The target is a MerR-family DNA-binding transcriptional regulator from Paenibacillus sp. UNC496MF.

Target sequence: MYSIGQVAELTGFSIDTLRYYEKIGLTKPPERGPGGQRAYSEEDVRMLSSLHCLKVTGLSLEEMKAFLQEGRCFANPAFPLSAEDREIITSRTRILSEHLARMEAQYVALASIIGQTKEKLDFYNGILEKETVIK

The starting design is a 71-residue minibinder: SSASREAIGELQRQIAAVRAAQEEVRRRRAANPGDDDLEEELSALAGALEVLEQDLGIELFDETLEVLQNQ

The target's site is mostly helical. It includes a polar patch around Asp16 and Arg19, the aromatic pair Tyr20 and Tyr21, and the stretches from Lys55 to Gly58 and from Gln106 to Gln116. The binder lays its second helix across them. All structures and binding outcomes here come from computation, not measurement. Each trial modifies the best design so far, called the parent.

## Trial 1

P33D/I58F/E66K is expected to enhance affinity and becomes the parent. Binder Ile58 rests against target Gly58, and the larger phenylalanine also reaches target Thr57. The other replacements make no lasting contact, so the ring is a plausible contributor, though it is not tested alone.

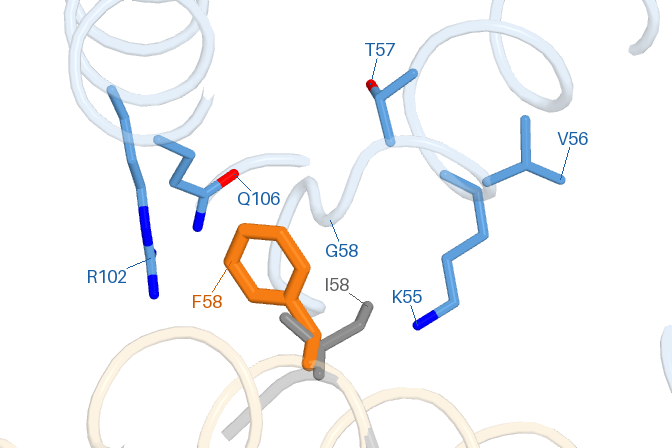
I58F, with the old side chain gray, the new one orange, and target residues including Thr57 and Gly58 blue. The close-ups each come from a single predicted structure, whose polar contacts are dashed; the discussion ignores those that don't recur across predictions.

## Trial 2

E41M/S43W/G47A brings a large predicted loss, and the binder cannot be placed reliably. In the parent, Ser43 hydrogen-bonds to target Asp16 and Arg19, Gly47 skims the same helix, and Glu41 grazes target Lys23. Added bulk may prevent this close approach.

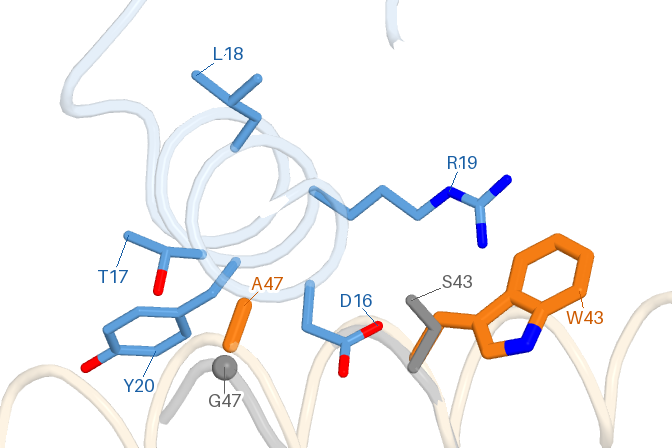
S43W and G47A, laid onto the parent's pose, beside target Asp16, Arg19 and Tyr20.

## Trial 3

With L38E/L52H/G57E, the modelled interaction gets stronger, and all three replacements are kept. None of these positions steadily contacts the target before or after. Elsewhere, binder Arg29 gains a salt bridge to target Asp16, and binder Glu50 no longer crowds that like charge, suggesting an indirect benefit.

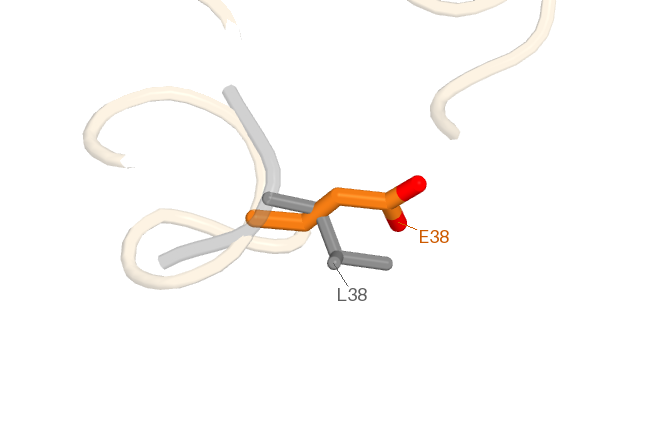
L38E, with no target residue near enough to show.

## Trial 4

E40R/A46V/E50M is expected to reduce affinity sharply, and yields no dependable complex. The parent's Glu40 pairs with target Arg19 and Arg38, which would probably repel an arginine. Methionine cannot reproduce Glu50's hydrogen bonds to target Ser14 and Thr17, and valine adds bulk where Ala46 meets target Asp16.

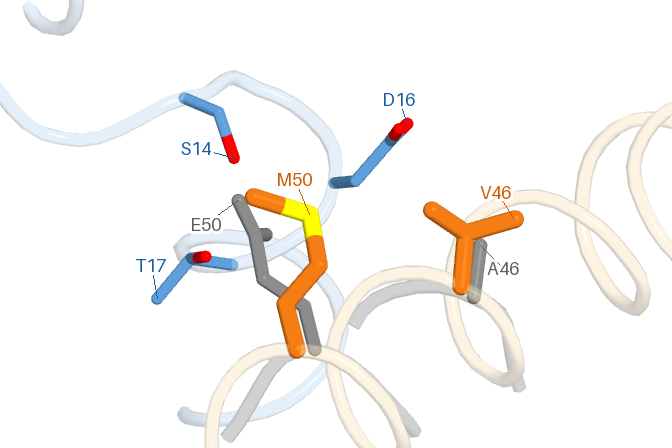
E50M and A46V near target Ser14, Asp16 and Thr17.

## Trial 5

E41G/A48L/V51Y makes the modelled interaction much weaker. Binder Val51 nestles against target Tyr20 and Tyr21, whereas tyrosine reaches target Lys55, Leu61 and Met64 instead, perhaps because it cannot fit. Leu48 keeps contact with target Tyr20, but Gly41 gives up a salt bridge to target Lys23, and bridges to target Arg38 and Lys55 also disappear.

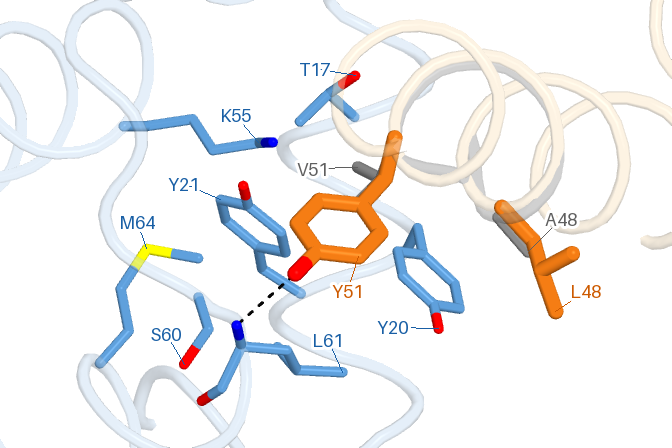
V51Y and A48L among target Tyr20, Tyr21, Lys55 and Leu61.

## Trial 6

For S43A/A44Y/Q54I, the predicted loss is large. Binder Tyr44 adds packing against target Tyr20, and Ile54 against target Lys55. Alanine, however, lacks Ser43's hydrogen-bonding hydroxyl, and binder Glu40 releases target Arg38. The added packing apparently cannot repay these polar losses.

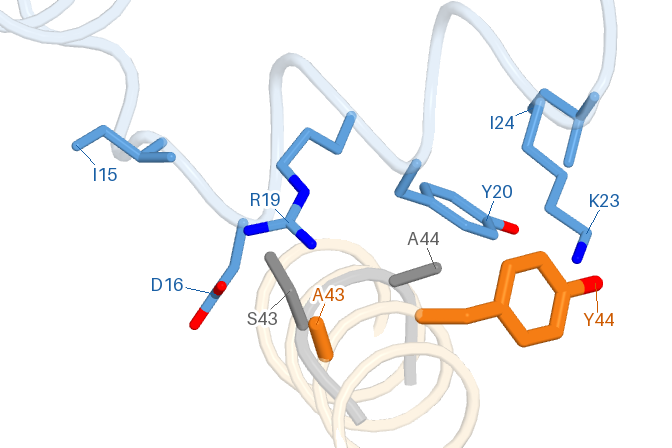
A44Y and S43A near target Asp16, Arg19, Tyr20 and Lys23.

## Trial 7

R29Q/F58E/Q71L greatly weakens the modelled interaction. Neutral Gln29 loses the salt bridge to target Asp16, and Glu58 gives up the ring's packing against target Thr57, Gly58 and Gln106. Either could be responsible, while binder position 71 remains peripheral.

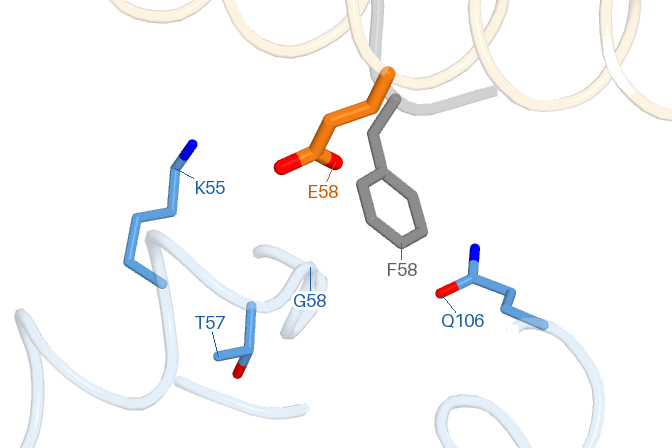
F58E beside target Lys55, Thr57, Gly58 and Gln106.

## Trial 8

R29K/E40D/L65I is expected to reduce affinity greatly. Binder Lys29 still pairs with target Asp16, and Ile65 trades target Gln106 for Ile113. Asp40, one methylene shorter than glutamate, loses the bridges to target Arg19 and Arg38, suggesting that reach matters as well as charge.

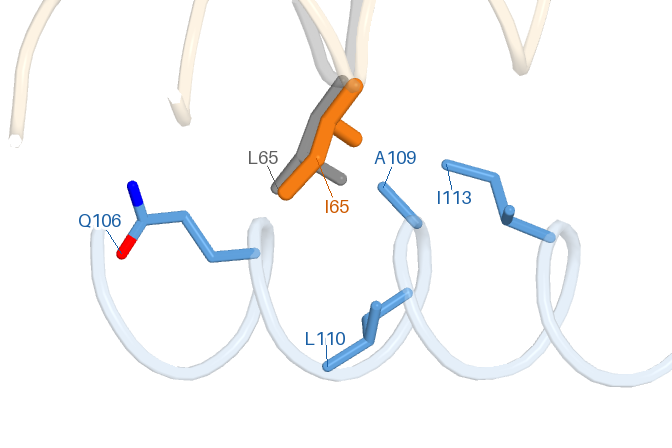
L65I near target Gln106, Ala109 and Ile113.

## Trial 9

A48G/F58H/D62T gives a predicted gain and becomes the parent. Binder His58 keeps a ring against target Gly58 and adds a hydrogen bond to target Gln106, which Thr62 also bonds, as Asp62 does. Gly48 largely withdraws from target Tyr20, and binder Gln54 regains a hydrogen bond to target Lys55. The added bonds may outweigh the lost packing.

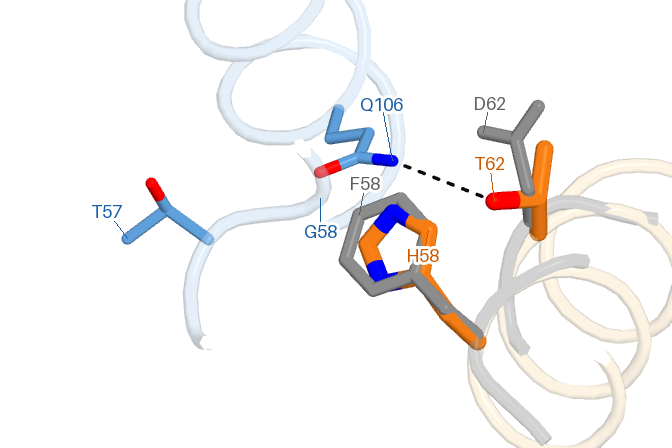
F58H and D62T beside target Thr57, Gly58 and Gln106.

## Trial 10

The modelled interaction gets weaker with A44L/V51L/T62S. Both leucines extend their packing, but Ser62 loses the bond to target Gln106, and binder Glu40 parts from target Arg19 and Arg38. The larger side chains may shift the helix off these partners.

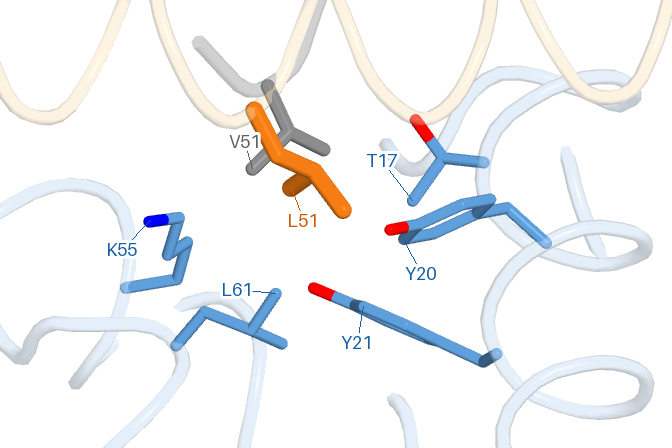
V51L among target Thr17, Tyr20, Tyr21 and Leu61.

## Trial 11

R27A/D35S/G48A leaves predicted affinity about unchanged, so the parent stays. Binder Ala48 restores packing against target Tyr20, while positions 27 and 35 make no stable contact. Glycine and alanine both seem acceptable at 48.

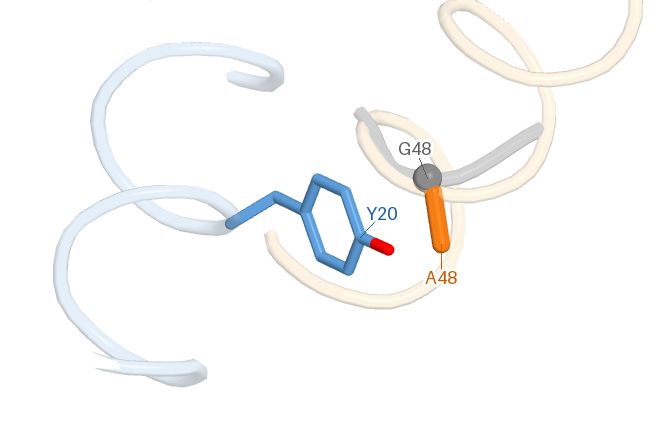
G48A beside target Tyr20.

## Trial 12

R29A/E39M/Q71H produces a predicted loss. The parent's Glu39 and Gln71 only brush the target, so removing Arg29's salt bridge to target Asp16 is the likelier cause. A bridge gained between binder Glu41 and target Lys23 apparently fails to compensate.

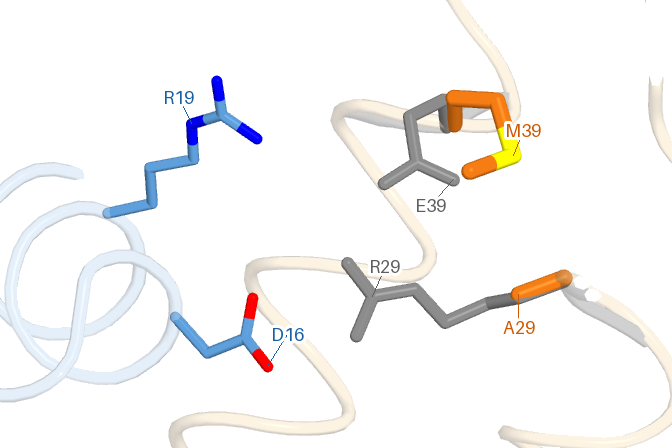
R29A and E39M near target Asp16 and Arg19.

## Trial 13

With R29V/G48D/H58R, expected affinity falls steeply, and no trustworthy pose emerges. Judging from the parent, valine removes the bridge to target Asp16, aspartate puts a charge beside target Tyr20, and arginine replaces the ring bonded to target Gln106. Their effects cannot be separated.

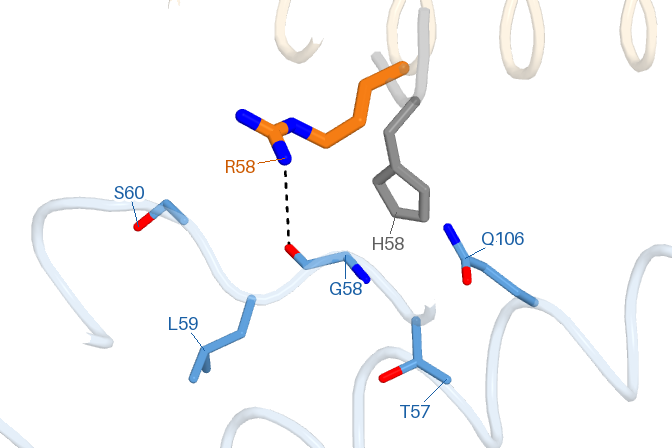
H58R near target Thr57, Gly58 and Gln106.

## Trial 14

A44N/G48S/H58E leaves the modelled interaction far weaker. Binder Asn44 and Ser48 lie against target Lys23 and Tyr20, respectively, but Glu58 loses the hydrogen bond to target Gln106, and binder Glu40 loses its salt bridges. As in trial 7, glutamate seems a poor substitute for a ring.

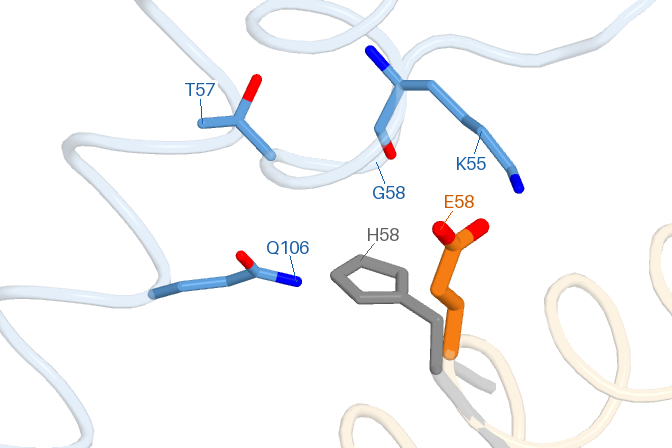
H58E beside target Lys55, Gly58 and Gln106.

## Trial 15

E41Q/A44L/G47N carries a large predicted loss, with the binder's placement left uncertain. The parent's Glu41 and Ala44 sit by target Lys23, and Gly47 grazes target Asp16, Thr17 and Tyr20. Together with trial 2, this suggests little room for a side chain at 47.

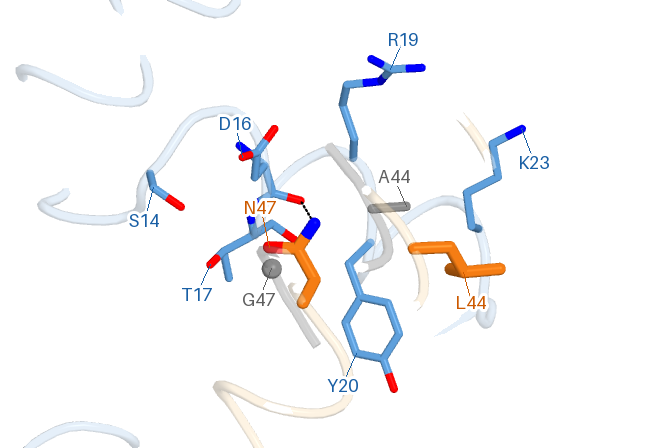
G47N and A44L near target Asp16, Thr17, Tyr20 and Lys23.

## Trial 16

R29L/E40D/S43A is expected to reduce affinity substantially. Binder Asp40 holds target Arg19 this time but again misses Arg38. Leu29 and Ala43 both forfeit polar bonds to target Asp16, so the loss probably reflects a loosened hold on this whole patch.

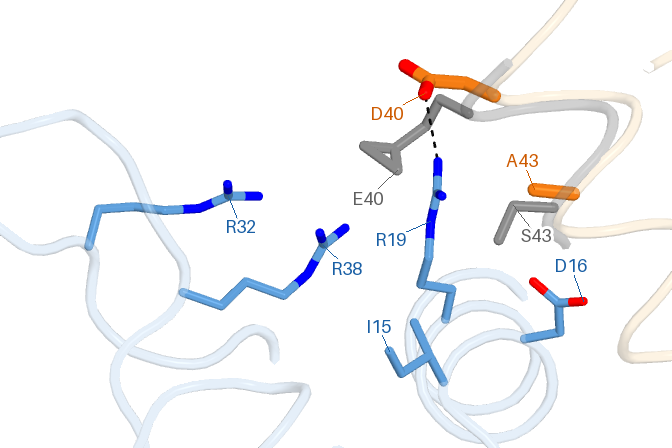
S43A and E40D near target Asp16, Arg19 and Arg38.

## Trial 17

After S43P/G48N/V51D, the modelled interaction is much weaker. Binder Asn48 hydrogen-bonds to target Tyr20, and Asp51 bonds to target Tyr21 and Lys55. Yet proline removes Ser43's hydrogen bonds and may distort the helix, and partly burying aspartate may cost more than its new bonds return.

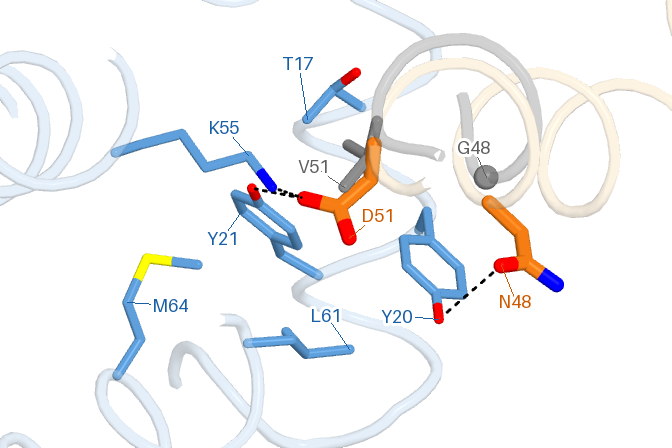
V51D and G48N among target Tyr20, Tyr21 and Lys55.

## Trial 18

S43K/A44I/E50Y results in a large predicted loss. Binder Ile44 still meets target Lys23, but Lys43 brings a positive charge close to target Arg19, and Tyr50 drops the hydrogen bonds to target Ser14 and Thr17. Binder Glu40's salt bridges also vanish. Repulsion and lost bonds probably act together.

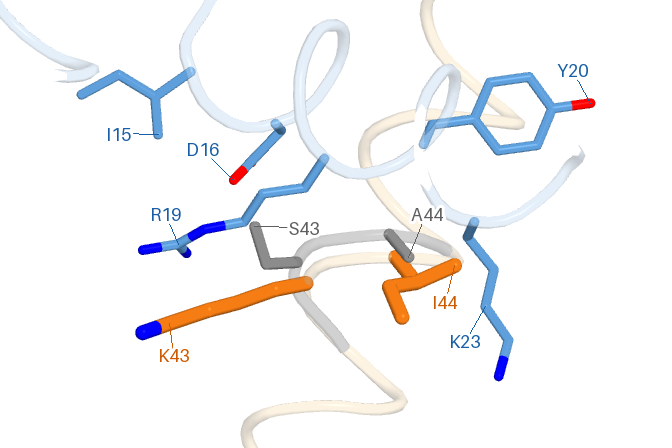
S43K and A44I beside target Asp16, Arg19 and Lys23.

## The resulting design

The best design comes from trial 9 and also carries the replacements of trials 1 and 3. Its interface is confidently predicted, and its modelled interaction is far stronger than the starting design's.

Final sequence: SSASREAIGELQRQIAAVRAAQEEVRRRRAANDGDDDEEEELSALAGGLEVHEQDLEHELFTETLKVLQNQ

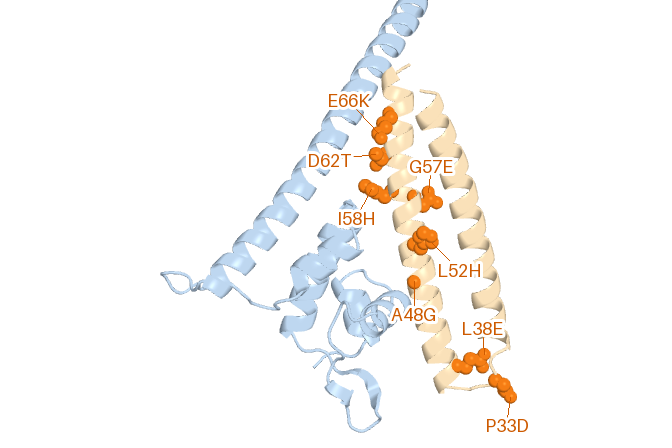
The final complex, with the target pale blue, the binder pale orange, and side chains that differ from the start as orange spheres.

Because replacements come in groups, the needs of each position are inferred. The predictions chiefly favor a closely matched polar network: binder Glu40 reaching target Arg19 and Arg38, a small Ser43 bonding target Asp16 and Arg19, a positive Arg29 pairing with target Asp16, and Glu50 accepting hydrogen bonds from target Ser14 and Thr17.

Mid-helix, they favor compact binder residues: Ala44, Ala46, Gly47, glycine or alanine at 48, and Val51 against the target's tyrosines. Farther along, binder Gln54 and Asp55 engage target Lys55, a ring at 58 covers target Gly58, and binder His58 and Thr62 bond to target Gln106. Binder Leu65, Leu68 and Gln69 cover the target's nonpolar Ala109 and Ile113.

The predictions disfavor shortening or reversing the charge of binder Glu40, removing the hydroxyl at 43, adding bulk at 43, 44, 47 or 51, and placing acids at 48, 51 or 58. Extra packing is not expected to help when it costs the polar network.